# Side-chain changes in a minibinder for a STAS/SEC14 protein

The target is a STAS/SEC14 domain-containing protein from Pseudomonadota.

Target sequence: MITINQESNNLVIAMVLSEFTLADFKELEKAADYALQSQDKASLLIDLSDMLGFTVDVAWEEIRFARQHAKDFDRIAVVTDDQWVQWSTWLARIFTDAEMQVFDDYVTALAWVQKG

Starting binder sequence: SPNDAAEIARLQYEMAELAKGIGKLAPKLLKKVKEAKEIEYKIEHGKATGEDYARLAELDEEIDALAYAILVLIREASKRNKRVRRLRKKMANQ

The predicted pose of the binder on its target:
Amino acid sequence: MITINQESNNLVIAMVLSEFTLADFKELEKAADYALQSQDKASLLIDLSDMLGFTVDVAWEEIRFARQHAKDFDRIAVVTDDQWVQWSTWLARIFTDAEMQVFDDYVTALAWVQKG
Amino acid sequence: SPNDAAEIARLQYEMAELAKGIGKLAPKLLKKVKEAKEIEYKIEHGKATGEDYARLAELDEEIDALAYAILVLIREASKRNKRVRRLRKKMANQ
């Protein structure tokens, strides 16, 4: 289950609860694509701290999306304390020019992604 | 509880083996991504040959295969880590 908010300056904030599903990813993809229609660059905050799991299919679609939009994101913040989620974040980082960082704290991640 | 401790040890061994697999594949992926970026640079500057385009197509397929393999290993390690956490919680409550 995902909740998505678009903030000022083309910042998309997503929070994943329980499973991260393909339907959840499609909602994130739509929100990101919408932000990019109005400006050349967008930023993402993806809070995975309450995520219980992910499938290989969802992580793969994230990689494909990152490659498709390699130059389209300014900053990507990922909130997690899970080592294995950090590894999948590292893998995604290979395919984007965005500044991509992992945080264990939402407030710190938000400040950073806003260039605070 | 002795069975739970043995299961934790087995799961941790499997996680270490999965991490070794990731460590073997990751350098191969990075090398191919670097090569692909070099070809993309040649394309952007009008210097790419037909051989460069063919190689980039090969690299894209190889990169996809390596990235997918690494994701599978990460997912398998994550599943085992969750099981270890559940077993440790169970043992703490005994």

All structures and binding effects described here were predicted by computation rather than measured.

## 1. Positions 23, 74, 81 and 82

The binder mutations G23A, I74L, N81L and K82Q left the ranking about level with the start. On helix 2, L74 kept isoleucine's contacts with target W84 and W87 and added S88. Binder Q82 hydrogen-bonded to target D82 instead of the L52 backbone. These exchanges brought no net benefit and were not kept.

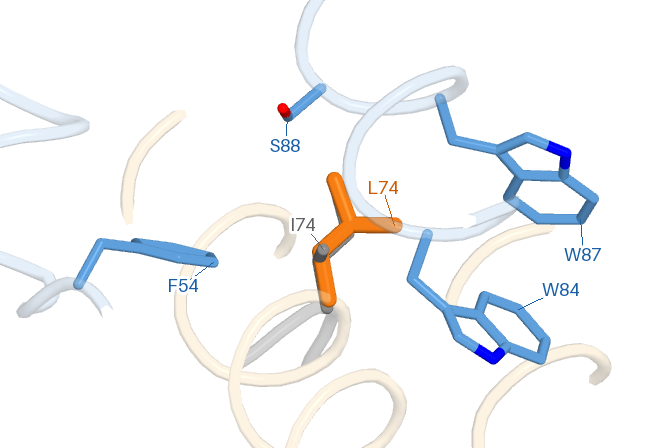
I74L with target F54, W84, W87 and S88 in blue, the old side chain in gray and the new in orange. Here and below, any dashes link polar atoms that lie close in one sampled model; the text follows the consensus of the predictions, so the two can differ.

## 2. Positions 22, 67, 75 and 82

Combining I22K, A67M, R75V and K82W also made little difference to the ranking. The longer M67 reached target I63, while V75 lost arginine's hydrogen bond to the target F54 backbone. Gains and losses may have cancelled.

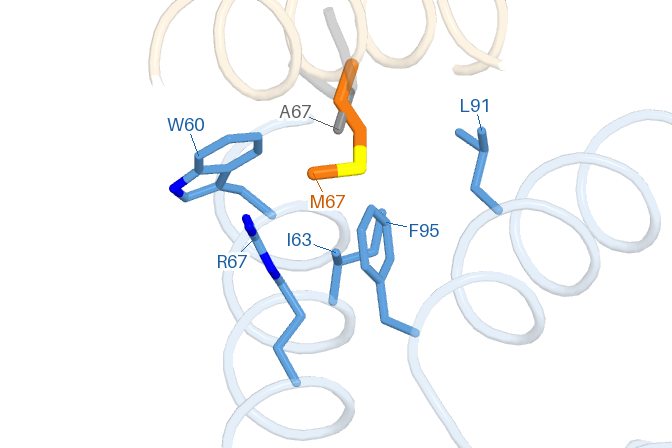
A67M among target W60, I63, L91 and F95.

## 3. Position 67

A67W alone ranked alongside the start. Its large ring met target A59, I63, L91, A92 and F95 and hydrogen-bonded to E62. However, binder D64 lost its salt bridge to target R67, and binder L71 lost target W60 and L91. The tryptophan apparently gained contact at its neighbors' expense.

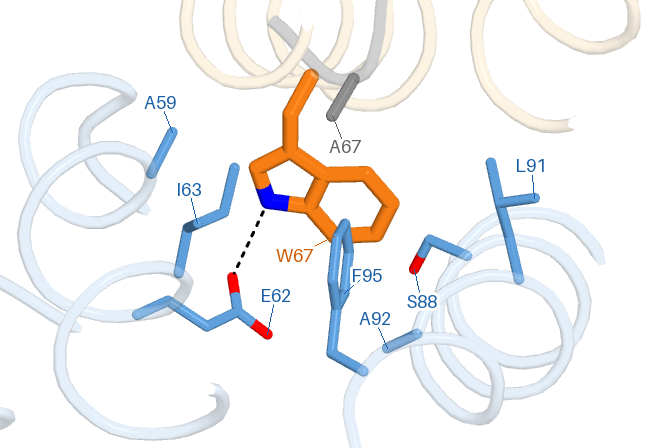
A67W with target A59, E62, I63, L91 and F95.

## 4. Positions 23, 26, 60 and 82

With G23K, A26L, D60E and K82R, predicted stability was essentially unchanged. Binder R82 kept the backbone hydrogen bond to target L52 and also rested against that residue. Binder E60, despite retaining its charge, lost the salt bridge to target R67. The start remained the running best.

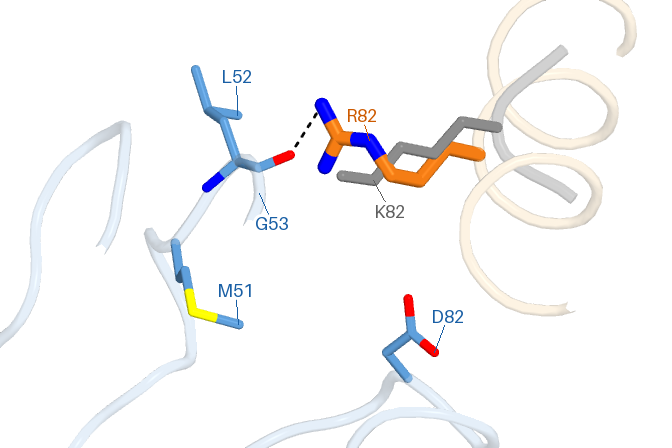
K82R beside target M51, L52, G53 and D82.

## 5. Positions 18, 21, 74 and 75

L18F, G21V, I74P and R75H were predicted to destabilize the complex greatly. The contacts offer little explanation: P74 still touched target W84 and W87, H75 kept the bond to the target F54 backbone, and the other two had no consistent partner. Proline lacks the backbone hydrogen-bond donor that helices rely on, so it may have disrupted helix 2.

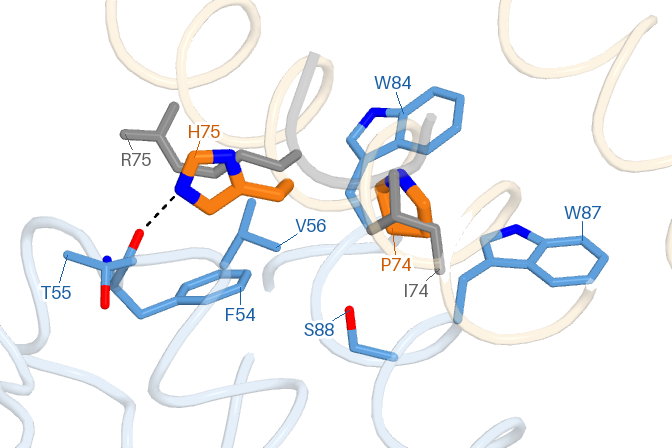
R75H and I74P with target F54, V56, W84 and W87.

## 6. Positions 15, 68, 74 and 75

The design with M15Q, Y68V, I74F and R75Q ranked higher and became the running best. On helix 1, Q15 hydrogen-bonded to target W84. The compact V68 sat against target A59, W60 and I63, whereas tyrosine had met V56 and W60. Binder F74 added target S88, and binder Q75 bonded to the backbone of target L52 rather than F54. No single mutation can take the credit.

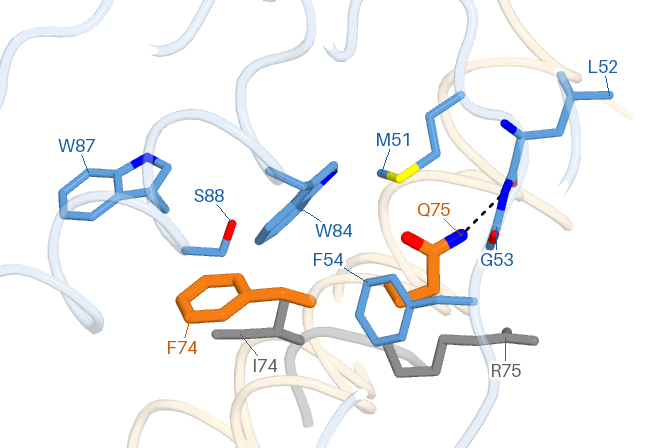
I74F and R75Q near target L52, F54, W84, W87 and S88.

## 7. Position 30

L30A ranked far below the new running best. This helix 1 leucine had leaned on target W90 and I94, and alanine reached neither reliably. Its lone methyl group was probably too small to cover that hydrophobic patch.

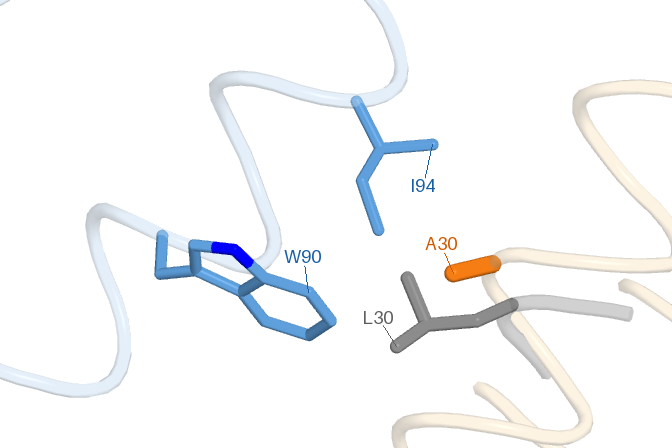
L30A opposite target W90 and I94.

## 8. Positions 67, 75, 77 and 79

Together, A67S, Q75K, A77V and K79R were predicted to destabilize the complex. The polar S67 only grazed target L91 and F95, where alanine had nestled against I63 and F95. The binder shifted, with V77 meeting target W87 instead of W84 and binder Q15 losing its hydrogen bond. Serine may have suited the oily surroundings poorly, though its effect was not isolated.

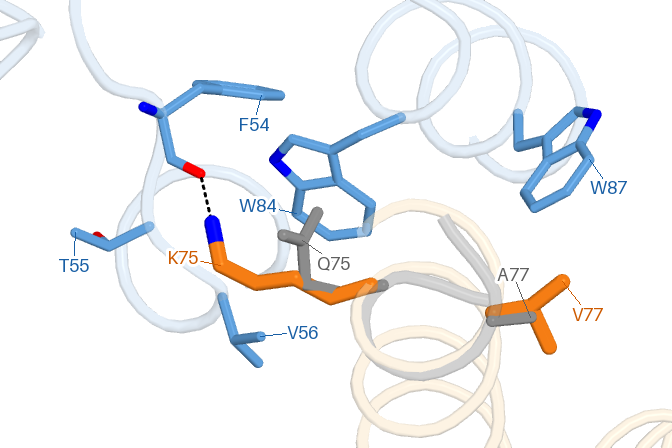
Q75K and A77V with target F54, V56, W84 and W87, the old binder overlaid on the new pose.

## 9. Position 75

Q75R, restoring the starting residue, was predicted to stabilize the complex and was carried forward. Glutamine had bonded to the target L52 backbone. Arginine instead lay along target M51 and F54 and formed a salt bridge with E62. A long hydrocarbon stem with a charged tip plausibly suited this mixed surface.

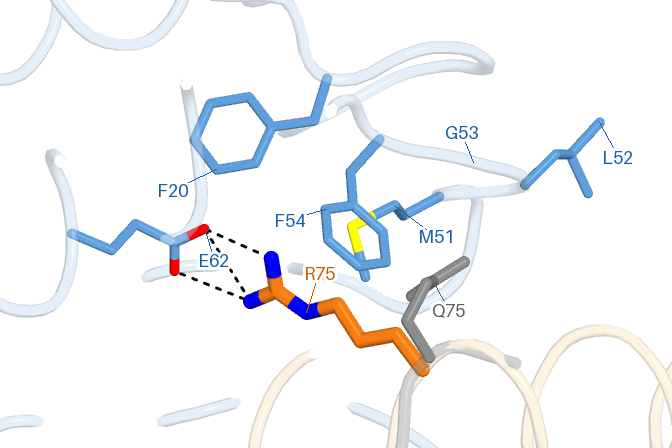
Q75R with target M51, L52, F54 and E62.

## 10. Position 77

A77G left the ranking much the same and was not retained. Alanine's contact with target W84 gave way to a hydrogen bond from the glycine backbone. Any benefit may have been offset by glycine's weaker preference for helices.

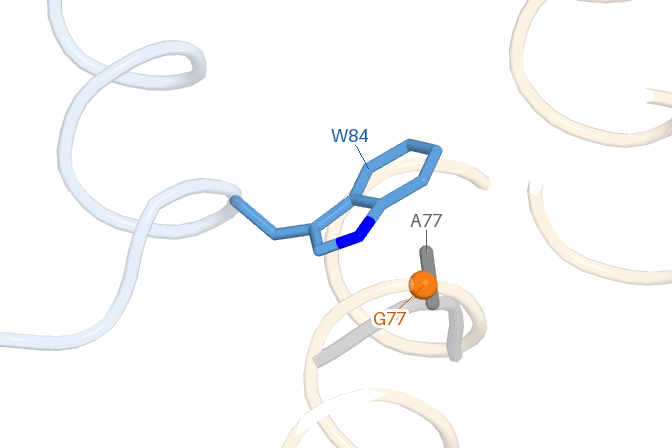
A77G next to target W84.

## 11. Positions 60, 74, 75 and 81

D60E, F74L, R75H and N81L produced a lower-ranking design. Binder E60 only brushed target R67, and binder H75 lacked arginine's salt bridge to target E62. The binder also moved, and L74 no longer reached target S88. Lost charge pairing is one plausible cause.

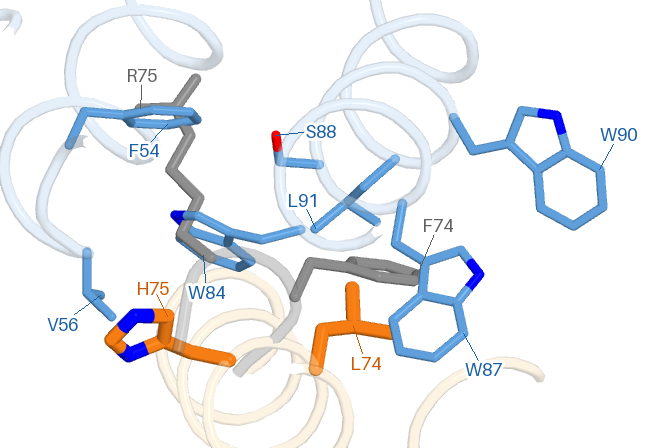
F74L and R75H with target F54, V56, W84 and W87.

## 12. Positions 74, 75, 78 and 81

The ranking fell steeply with F74A, R75H, S78H and N81L. Alanine removed the ring that had spanned target W84, W87 and S88, and H75 again gave up target E62. As the binder changed position, L81 left target W84 and scarcely met Q83. This stretch of helix 2 may have lost too many supports at once.

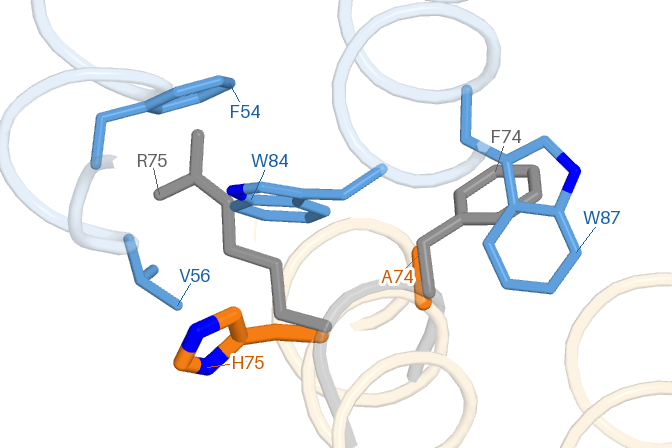
R75H and F74A with target F54, V56, W84 and W87, the old binder superimposed on the new pose.

## 13. Positions 26, 68, 74 and 82

A26L, V68Y, F74L and K82R were predicted to destabilize the complex substantially. Binder Y68 returned to target V56 and W60, abandoning A59 and I63. On helix 1, both L26 and L30 lost their hold on target W90. A26L had kept that contact in design 4, suggesting that its effect depended on the surrounding sequence.

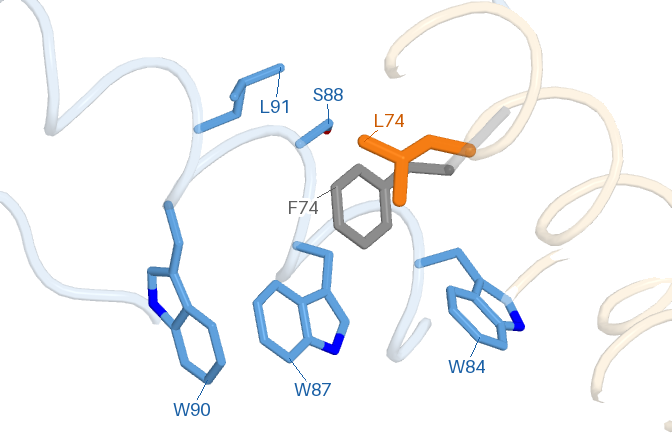
F74L among target W84, W87, S88 and W90.

## 14. Positions 47, 68, 75 and 82

The design carrying K47G, V68Y, R75A and K82N ranked much lower. Tyrosine again missed target A59 and I63, while A75 retained target F54 but lost M51 and E62. Loop position 47 had no lasting target contact before or after. Sharing V68Y with the previous design makes that mutation a suspect, although removing arginine probably mattered too.

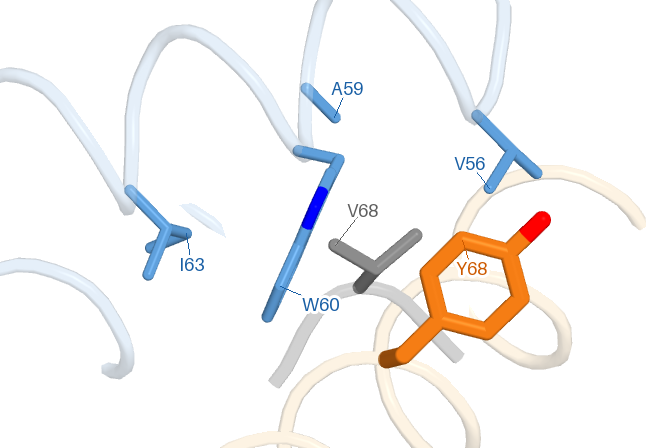
V68Y beside target V56, A59, W60 and I63.

## 15. Positions 19, 67, 74 and 75

A19W, A67I, F74V and R75L ranked below the running best. Binder I67 added target W60, but the bulky W19 met target W87 instead of W84, and L75 could form no salt bridge. In the altered pose, binder A26 and L30 left target W90. Extra hydrophobic bulk apparently did not repay these losses.

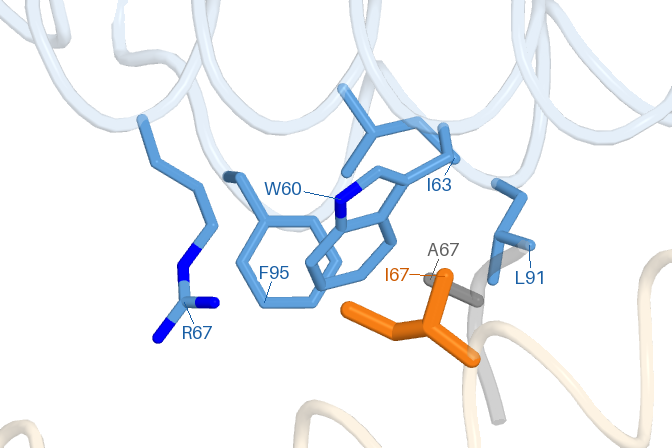
A67I with target W60, I63, L91 and F95.

## 16. Position 30 revisited

L30V had no appreciable effect on predicted stability, and leucine stayed. Valine only skimmed target W90 and no longer reached I94, so contacts alone do not explain why it fared better than alanine had. Its branched side chain may have preserved enough hydrophobic bulk.

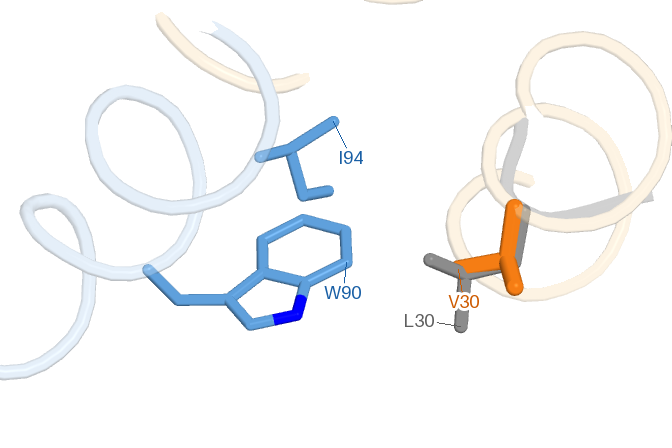
L30V facing target W90 and I94.

## 17. Position 82

K82Q ranked on a par with the running best and was set aside. Lysine had touched target D82 and hydrogen-bonded to the M51 backbone, whereas glutamine bonded to D82 itself. This looks like an even trade of polar partners.

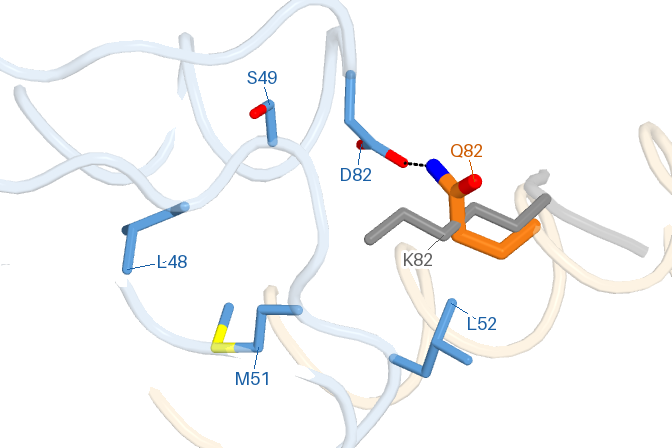
K82Q near target M51, L52 and D82.

## 18. Positions 74, 77, 78 and 82

F74I, A77G, S78H and K82Q were predicted to stabilize the complex, giving a new running best. Serine had hydrogen-bonded to target D82, while the H78 ring settled against target L52, F54 and W84. Binder Q82 now bonded to D82, and the G77 backbone to W84. Binder I74 kept phenylalanine's partners, though binder D60 lost its links to target R67.

A77G and K82Q had each been neutral alone, and S78H had appeared in the much lower-ranking design 12. The gain may therefore have depended on the combination.

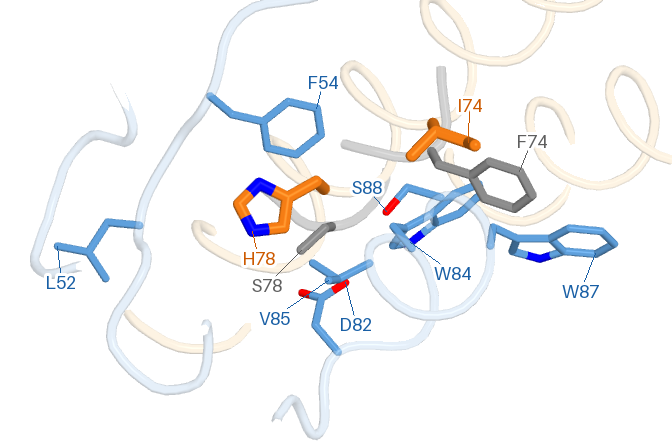
F74I and S78H with target L52, F54, D82, W84 and W87.

## 19. Positions 15, 64, 77 and 78

With Q15L, D64W, G77I and H78L, the design ranked far lower. Binder L15 lost glutamine's hydrogen bonds to target Q83 and W84, binder W64 lost the salt bridge to target R67, and I77 lacked glycine's backbone bond to target W84. New hydrophobic contacts seemingly could not replace these polar interactions.

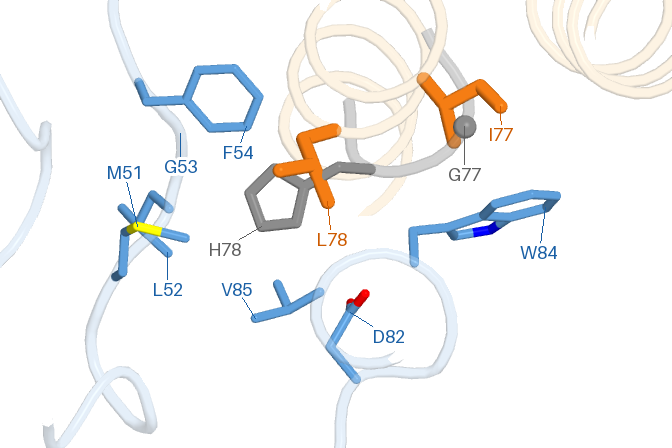
H78L and G77I with target G53, F54, W84 and V85.

## What this target wants from a binder

Design 18 was the overall best and ranked far above the start, differing from it by M15Q, Y68V, A77G, S78H and K82Q.

Its sequence: SPNDAAEIARLQYEQAELAKGIGKLAPKLLKKVKEAKEIEYKIEHGKATGEDYARLAELDEEIDALAVAILVLIREGHKRNQRVRRLRKKMANQ

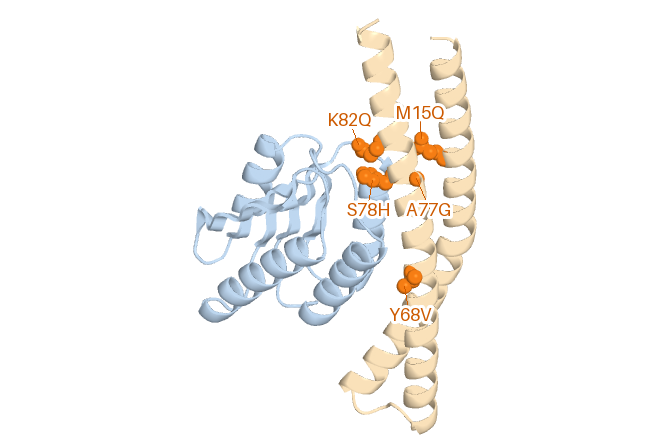
The final complex, with the target pale blue, the binder pale orange and side chains that differ from the start as orange spheres.

The predictions favor a hydrophobic center spanning both helices. Binder L30 covers target W90 and I94, with valine tolerated. A compact V68 meets target W60, binder L71 reaches target A59, W60, I63 and L91, and isoleucine or phenylalanine at 74 lies against target W84 and W87. Alanine suffices at binder position 67.

Around that center, they favor polar binder residues: Q15 for target Q83 and W84, D64 for target R67, R75 along target F54, and Q82 for target D82. Binder G77 and H78 accompany these beside target W84. Of these preferences, only arginine over glutamine at 75 improved the ranking as a single mutation.

The predictions argue most directly against alanine at binder position 30. Less certainly, because the mutations came in groups, they disfavor proline or alanine at 74, tyrosine at 68, and wholesale replacement of the polar contacts with hydrophobic side chains.